# Binder edits against an Intrasporangium chagasin-domain protein

The target is a proteinase inhibitor I42 chagasin domain-containing protein from Intrasporangium. Chagasin-type proteins are known as inhibitors of cysteine proteases. The binder is a 67-residue helical minibinder. Structures and binding effects on this page are all computed; nothing here was measured, and whether any of these designs really binds is unknown.

Target sequence: MQHVISEPPDGARIQVAPGDEVVLRLGQQSGGGYLWTLAEVPQFLSVLATEVEQVERAQPGLLRTAALGLRATRAGTGDVVVTLRRPWEVEPVEQRRIHIEVR

Starting binder sequence: MSLEEIYEMAGGDPDEAARLLFDYALEEGPWEVQEAVVDFLQDQQLYEALGKYEPLIDRMMEEHRRQ

Structure prediction before any mutation:
């Protein structure tokens, strides 16, 4: 089963079953070089493809959606940390911690 | 002329690609083109070349916000 979670707030809690997929959808401002990336992933999750969806350019100011995919490989409890940063910089401008329980 | 066509004119040189694309963005003018150039270079994962334009990127974003 695939769980698509759009704009999870910092501190969000998600419960899934082993074998499930989780897709985190996060908006990132276009034109600035910022990307959402997975900074921390618990051992019971494996990373699937991470992509940034193309956004129609006819509507200025739209956010680009990042899709960060994970698979629950076994039972466990832990946090996923995602950060918004420019790849050429060290410090993120935003961070979210999402609590994942696989049971 | 598409951003991909401009990118290909650089012949595989990331710095030349960034130069050509930012020159195009400055000549065409609207924020949407500038935004698309940054996003295009980001999608090509040319982060080092893109980062050399950080002052221009910041100025363009600031000017857009004043709209």
């Amino acid at each position: 089963m695939q769980h698509v979670i759009s704009e999870p707030p910092d501190g969000a809690r998600i419960q899934v079953a082993p074998g499930d997929e989780v897709v985190l959808r996060l908006g990132q401002q276009s034109g600035g070089g910022y990307l959402w990336t997975l900074a921390e992933v618990p051992q019971f999750l494996s990373v699937l493809a991470t992509e940034v969806e193309q956004v129609e350019r006819a509507q200025p100011g739209l956010l680009r959606t990042a899709a960060l995919g994970l698979r629950a490989t076994r039972a466990g409890t832990g946090d996923v940390v995602v950060t918004l940063r420019r790849p050429w910089e060290v410090e993120p401008v935003e961070q979210r911690r999402i609590h994942i329980e696989v049971r | 002329m598409s951003l991909e066509e401009i990118y290909e004119m650089a012949g595989g040189d990331p710095d030349e690609a960034a130069r050509l694309l930012f020159d195009y963005a400055l000549e065409e003018g609207p924020w949407e083109v500038q935004e698309a150039v940054v996003d295009f270079l980001q999608d090509q994962q040319l982060y080092e070349a893109l980062g050399k334009y950080e002052p221009l990127i910041d100025r363009m974003m600031e000017e857009h916000r004043r709209q």

## The site

The starting binder used two helices. Helix 3 lay over the target's glycine-rich stretch (S30, G31, G32, G33) and reached P60 and R64. Helix 4 faced the loop holding R86, P87, W88 and E89. The target side therefore offered three kinds of surface: small glycines with little side chain to grip, greasy patches at L35, P87 and W88, and the positive charges of R64 and R86. On the binder, D39 and D43 paired with R64, while E54 and D58 paired with R86. V38, L50, I57 and M61 supplied nonpolar contacts.

Each mutant below was compared with the current lead, meaning the best design so far. A swap was carried forward only if its mutant took over as the lead.

## W31->I and G51->Y

This mutant changed both helices. In the starting binder, W31 on helix 3 only grazed the target's S30 and G31, and G51 on helix 4 made slight contact with W88.

Affinity annotation (W31->I with G51->Y): a predicted decline from the current lead, which stayed unchanged. Neither I31 nor Y51 settled into a placement that could be trusted, so there were no new contacts to read. The pair was tested together, and the blame can't be divided between them.

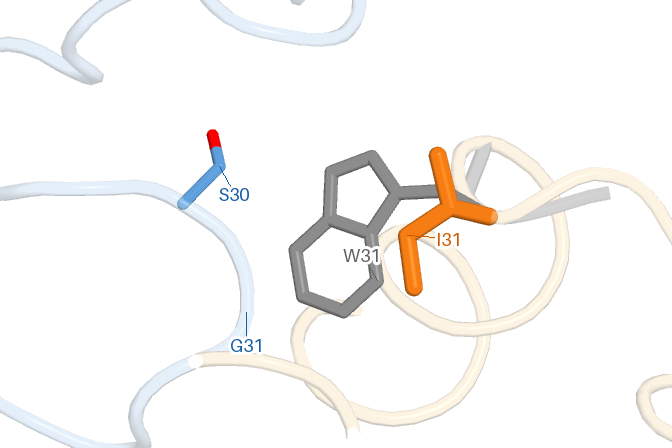
W31->I, with the old side chain in gray, the new one in orange and the target's S30 and G31 in blue. Only one of the repeated predictions is pictured each time, with dashes for its possible hydrogen bonds; the text goes by what most predictions agree on, which may be fewer bonds.

## D39->Q

D39 sat on helix 3 at a busy spot. It hydrogen-bonded to the target's S30 and to the backbone of G31, and it formed a salt bridge with R64.

Let's talk about D39->Q. It was predicted to hurt binding, and the lead stayed as it was. Q39 had no reliable modelled position. Glutamine is longer than aspartate and carries no charge, so a likely reason is that the pairing with R64 was lost.

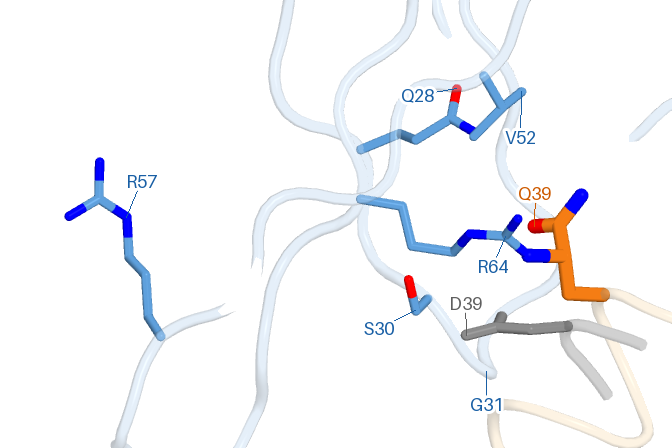
D39->Q beside the target's Q28, S30, G31, V52, R57 and R64.

## E54->H

E54, on helix 4, formed a salt bridge with the target's R86 and a hydrogen bond to W88. It also sat near E89, a like charge.

E54->H is worth a look, because it was predicted to impair binding. The lead kept E54. H54 found no dependable placement. Histidine is at most partly charged near neutral pH, and any charge it has is positive, which probably made it a poor partner for R86.

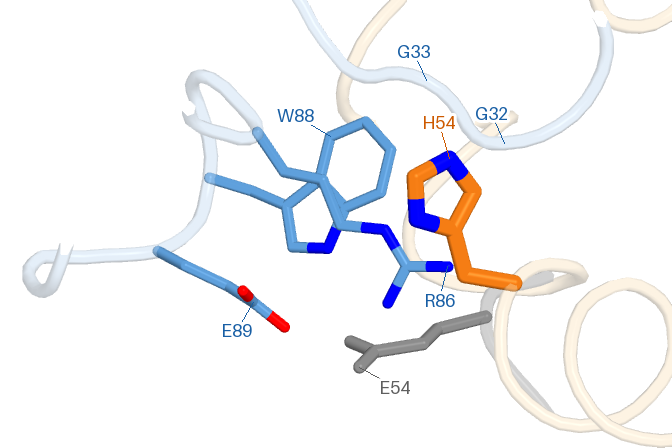
E54->H laid onto the earlier design's pose, with the target's G32, G33, R86, W88 and E89.

## E54->D

The same position was swapped again, this time keeping the negative charge. The residue replaced was still E54, with its salt bridge to R86 and hydrogen bond to W88.

Affinity annotation (E54->D): a predicted decline from the current lead, so E54 remained. The computed position of D54 was too uncertain to assign contacts. Aspartate is one carbon shorter than glutamate, and the likely reading is that charge alone was not enough here without the reach.

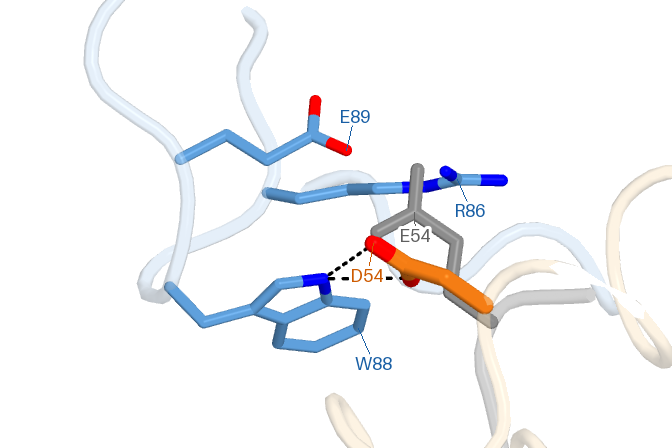
E54->D beside the target's R86, W88 and E89.

## D39->Y and E54->R

This mutant changed both acidic positions at once: D39, which bonded to S30, the G31 backbone and R64, and E54, which bonded to R86 and W88.

Let's talk about D39->Y with E54->R. Together they were predicted to hurt binding badly, and neither was kept. Both new side chains lacked a trustworthy placement. The pair removed two negative charges and put a positive one near R86, so charge repulsion is a plausible cause, though the mutant can't show which swap did more harm.

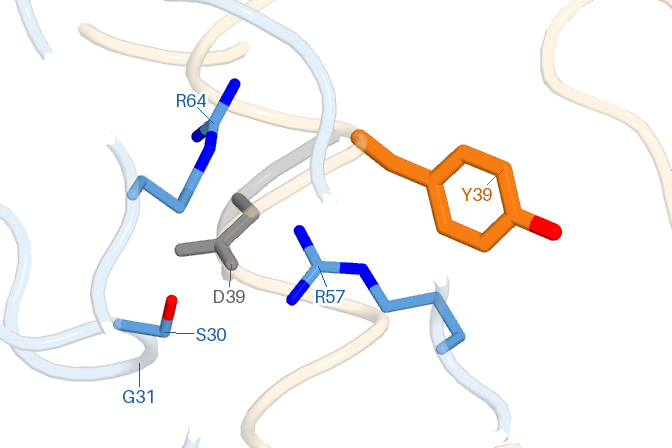
D39->Y laid onto the earlier design's pose, with the target's S30, G31, R57 and R64.

## Y47->F

Y47, near the start of helix 4, rested against the target's L35 and P87. The swap to phenylalanine removed only the hydroxyl group.

Y47->F is worth a look, because it didn't move predicted binding to any clear degree. The lead kept Y47. F47 touched the same two residues, L35 and P87. The aromatic ring probably did the work at this spot, with the hydroxyl adding little.

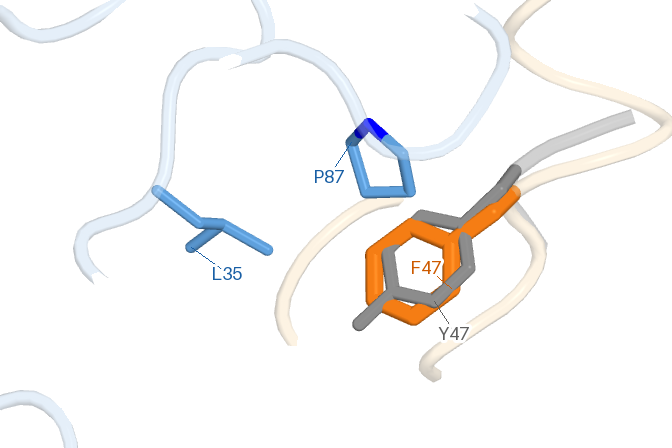
Y47->F beside the target's L35 and P87.

## E32->D and E35->Y

Both swaps fell on helix 3. E32 leaned on the target's P60, and E35 lay against S30 and G31.

Affinity annotation (E32->D with E35->Y): a predicted improvement over the current lead. The mutant became the new lead, so D32 and Y35 were carried forward. D32 formed a salt bridge with the target's R57, and Y35 covered G31, Q59 and P60. A broad aromatic ring suits a surface of glycine and proline, which may be part of the reason, but this mutant alone doesn't separate the two swaps.

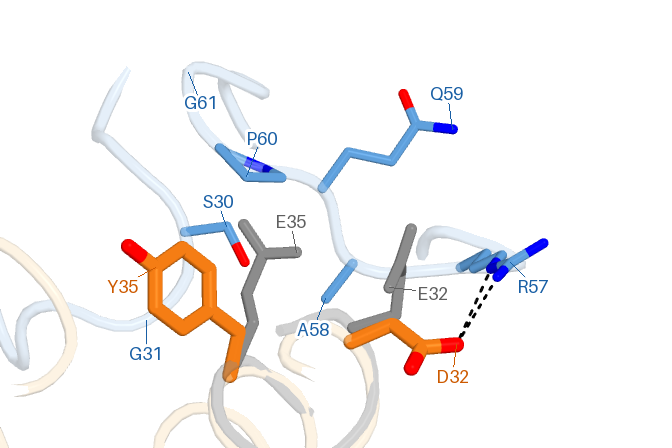
E32->D and E35->Y beside the target's S30, G31, R57, A58, Q59, P60 and G61.

## D39->N

In the new lead, D39 still hydrogen-bonded to S30 and to the G31 backbone, and still paired with R64. Asparagine is almost the same size as aspartate but has no charge.

Let's talk about D39->N. It was predicted to hurt binding, and D39 stayed in the lead. N39 had no confident placement. With size nearly constant, loss of the charge facing R64 was the simplest explanation in this background.

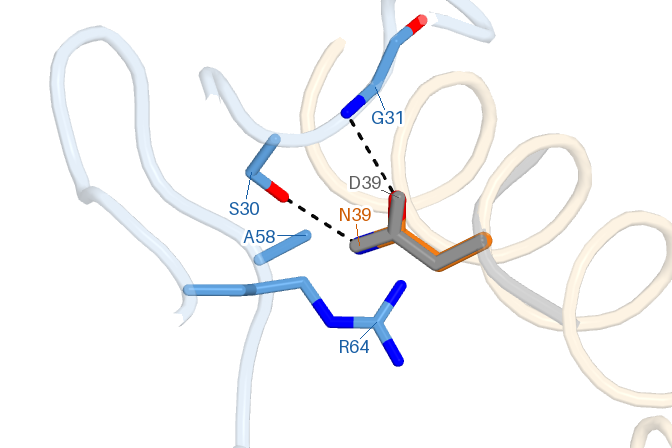
D39->N beside the target's S30, G31, A58 and R64.

## Q42->H

Q42, one turn further along helix 3, lay against the target's G33 and L35, and its side chain hydrogen-bonded to the backbone of Y34.

Q42->H is worth a look, because it was predicted to impair binding severely. The lead kept Q42. No stable position emerged for H42. A stiff, polar ring may have been a poor match for the space beside G33 and L35.

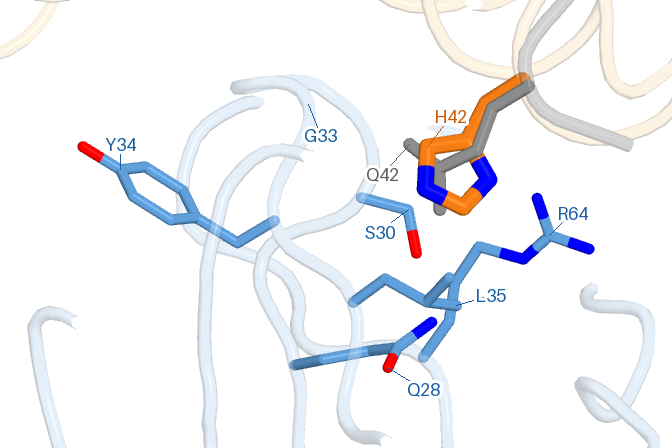
Q42->H beside the target's Q28, S30, G33, Y34, L35 and R64.

## Y35->E

This swap put the starting residue back at position 35 while leaving D32 in place. Y35 had been covering the target's G31, Q59 and P60.

Affinity annotation (Y35->E): a predicted decline from the current lead, so Y35 stayed. E35 was well placed: it touched S30 and G31, formed a salt bridge with R57 and hydrogen-bonded to the backbone of G61. Even so, those polar contacts didn't make up for the lost ring. The result isolates Y35 as a predicted benefit when D32 is present.

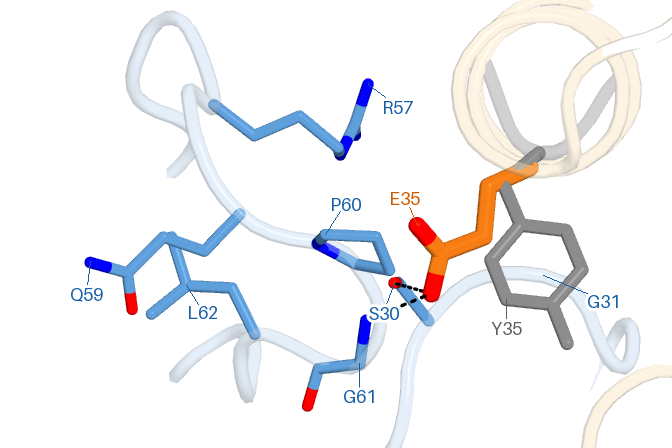
Y35->E beside the target's S30, G31, R57, Q59, P60, G61 and L62.

## D39->E and D43->N

Both residues faced the target's R64. D39 paired with it and also bonded to S30 and the G31 backbone; D43 formed a second salt bridge to it.

Let's talk about D39->E with D43->N. The pair was predicted to hurt binding badly, and the lead kept both aspartates. Neither E39 nor N43 had a position worth reading contacts from. One swap lengthened an acid and the other removed a charge near R64, and either could have contributed.

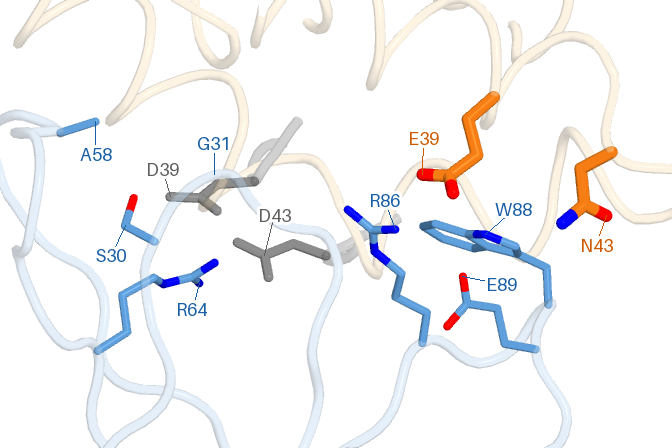
D39->E and D43->N laid onto the earlier design's pose, with the target's S30, G31, A58, R64, R86, W88 and E89.

## Q42->Y

Position 42 was changed again, from the same Q42 that touched G33 and L35 and bonded to the Y34 backbone.

Q42->Y is worth a look, because it was predicted to impair binding severely, as Q42->H had. Q42 remained in the lead. Y42 was left without a dependable pose. Tyrosine is much larger than glutamine, so crowding is a reasonable guess.

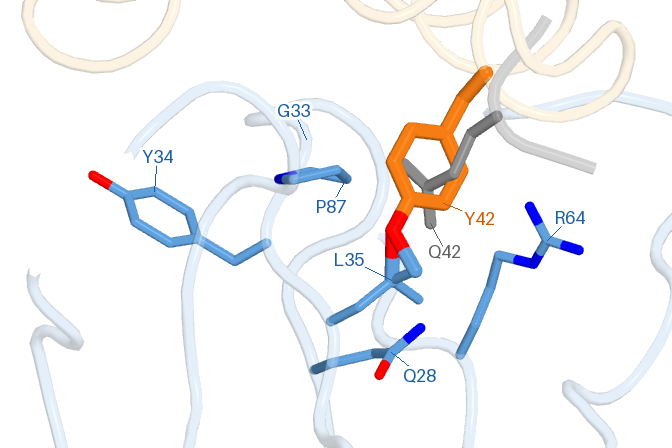
Q42->Y beside the target's Q28, G33, Y34, L35, R64 and P87.

## Q42->L

Leucine is close to glutamine in size but fully nonpolar. The swap gave up any side-chain hydrogen bond to the Y34 backbone, while G33 and L35 remained the neighbours.

Affinity annotation (Q42->L): a predicted improvement over the current lead. L42 was carried forward in the new lead. It touched S30, G33, L35 and P87, while elsewhere D32 gained contact with P60 and Y47 lost its contact with L35. A nonpolar side chain suits L35 and P87, which probably outweighed the lost hydrogen bond.

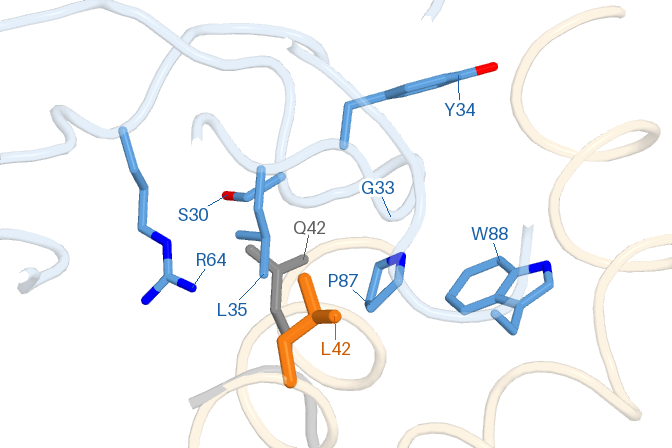
Q42->L beside the target's S30, G33, Y34, L35, R64, P87 and W88.

## W31->F and G51->V

In the L42 lead, W31 rested on the target's P60, and G51 made only slight contact with W88. This mutant changed both.

Let's talk about W31->F with G51->V. Together they were predicted to hurt binding, and the lead kept W31 and G51. V51 did gain contact with W88, but F31 held no lasting contact with the target, and D32 lost its touch on P60. The weaker grip around P60 may explain the decline, although the two swaps were not tested apart.

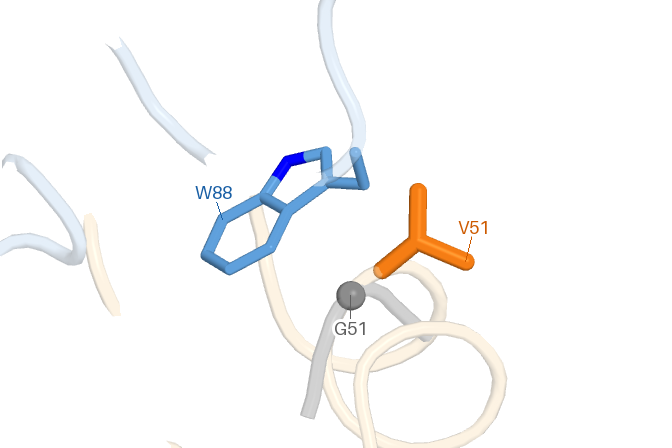
G51->V beside the target's W88.

## Y35->N and D39->E

Y35 was now covering the target's G31, P60 and G61. D39 still held S30, the G31 backbone and R64.

Y35->N with D39->E is worth a look, because the pair was predicted to impair binding. Neither swap was kept. N35 made only faint contact with G31 and L62. E39 kept the salt bridge with R64 but lost the hydrogen bonds to S30 and G31. The smaller side chain at 35 and the missing hydrogen bonds at 39 are both possible causes.

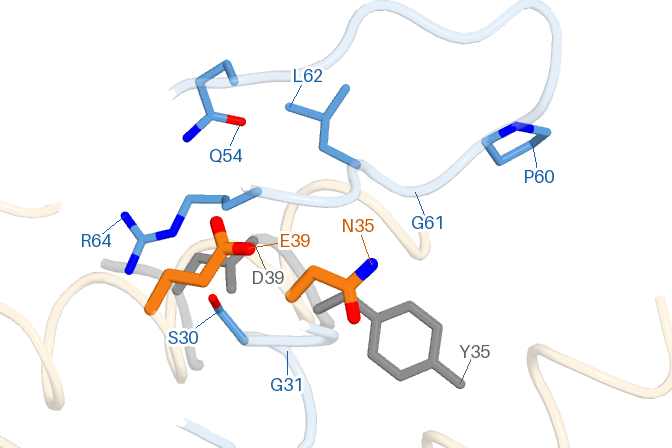
Y35->N and D39->E beside the target's S30, G31, Q54, P60, G61, L62 and R64.

## D39->N beside L42

This repeated an earlier swap in a changed background, with L42 in place of Q42. D39 made the same contacts as before: S30, the G31 backbone and the salt bridge with R64.

Affinity annotation (D39->N, with L42): a large predicted improvement over the current lead. N39 was carried forward. It hydrogen-bonded to S30, R64 and the backbones of G31 and G61. The added bonding may have offset the lost charge pairing. The contacts don't explain why this needed L42, but residue 42 was the only difference between the two backgrounds.

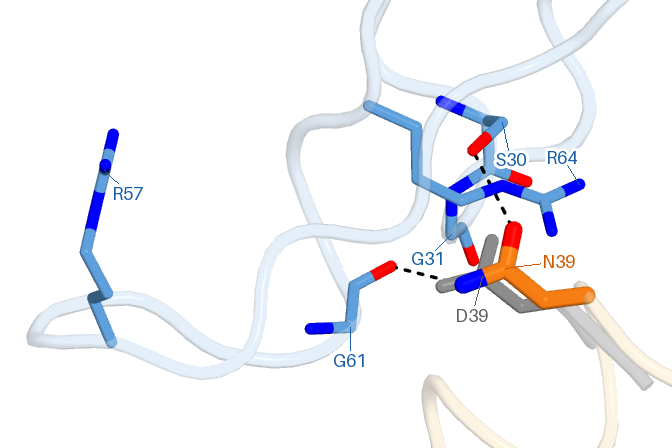
D39->N beside the target's S30, G31, R57, G61 and R64.

## The final design

That mutant was the best overall, and was predicted to be far better than the starting binder. It carried E32->D, E35->Y, D39->N and Q42->L.

Final binder sequence: MSLEEIYEMAGGDPDEAARLLFDYALEEGPWDVQYAVVNFLLDQQLYEALGKYEPLIDRMMEEHRRQ

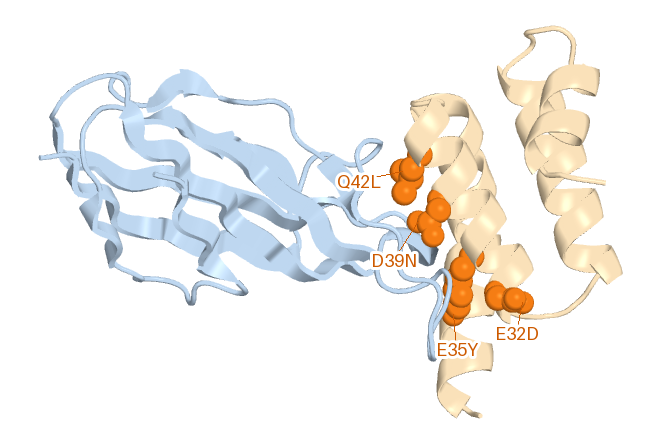
The whole final complex, with the target in pale blue, the binder in pale orange and the side chains that differ from the start as orange spheres.

## What this target wants from a binder

The predictions favor a helix 3 that covers the glycine-rich stretch closely. Position 35 favors tyrosine over glutamate, set against G31, G61 and L62. Position 42 favors leucine, which meets L35 and P87; histidine and tyrosine there were predicted to be very harmful, so rings are best avoided. D32 came in together with Y35, and its own share is unknown.

Position 39 needs a short side chain that can hydrogen-bond to S30 and G31, and the best choice depends on its neighbour: aspartate beside Q42, asparagine beside L42. Glutamine was predicted to be worse, while glutamate and tyrosine declined only in paired mutants. D43 kept its salt bridge with R64 throughout the leads, but its replacement was never tested alone.

On helix 4, the predictions favor glutamate at position 54, with both the charge for R86 and the length; aspartate and histidine fell short. Position 47 appears to need an aromatic ring against P87, with or without the hydroxyl. V38, L50, I57, D58 and M61 also line the final interface, but they were never varied, so their importance is inferred from contacts alone. Positions 31 and 51 were changed only as a pair, and both attempts were predicted to be worse.

The broader lesson is to match charge and length at the arginines, place nonpolar bulk on the greasy patches, and retest a polar swap after its neighbour changes.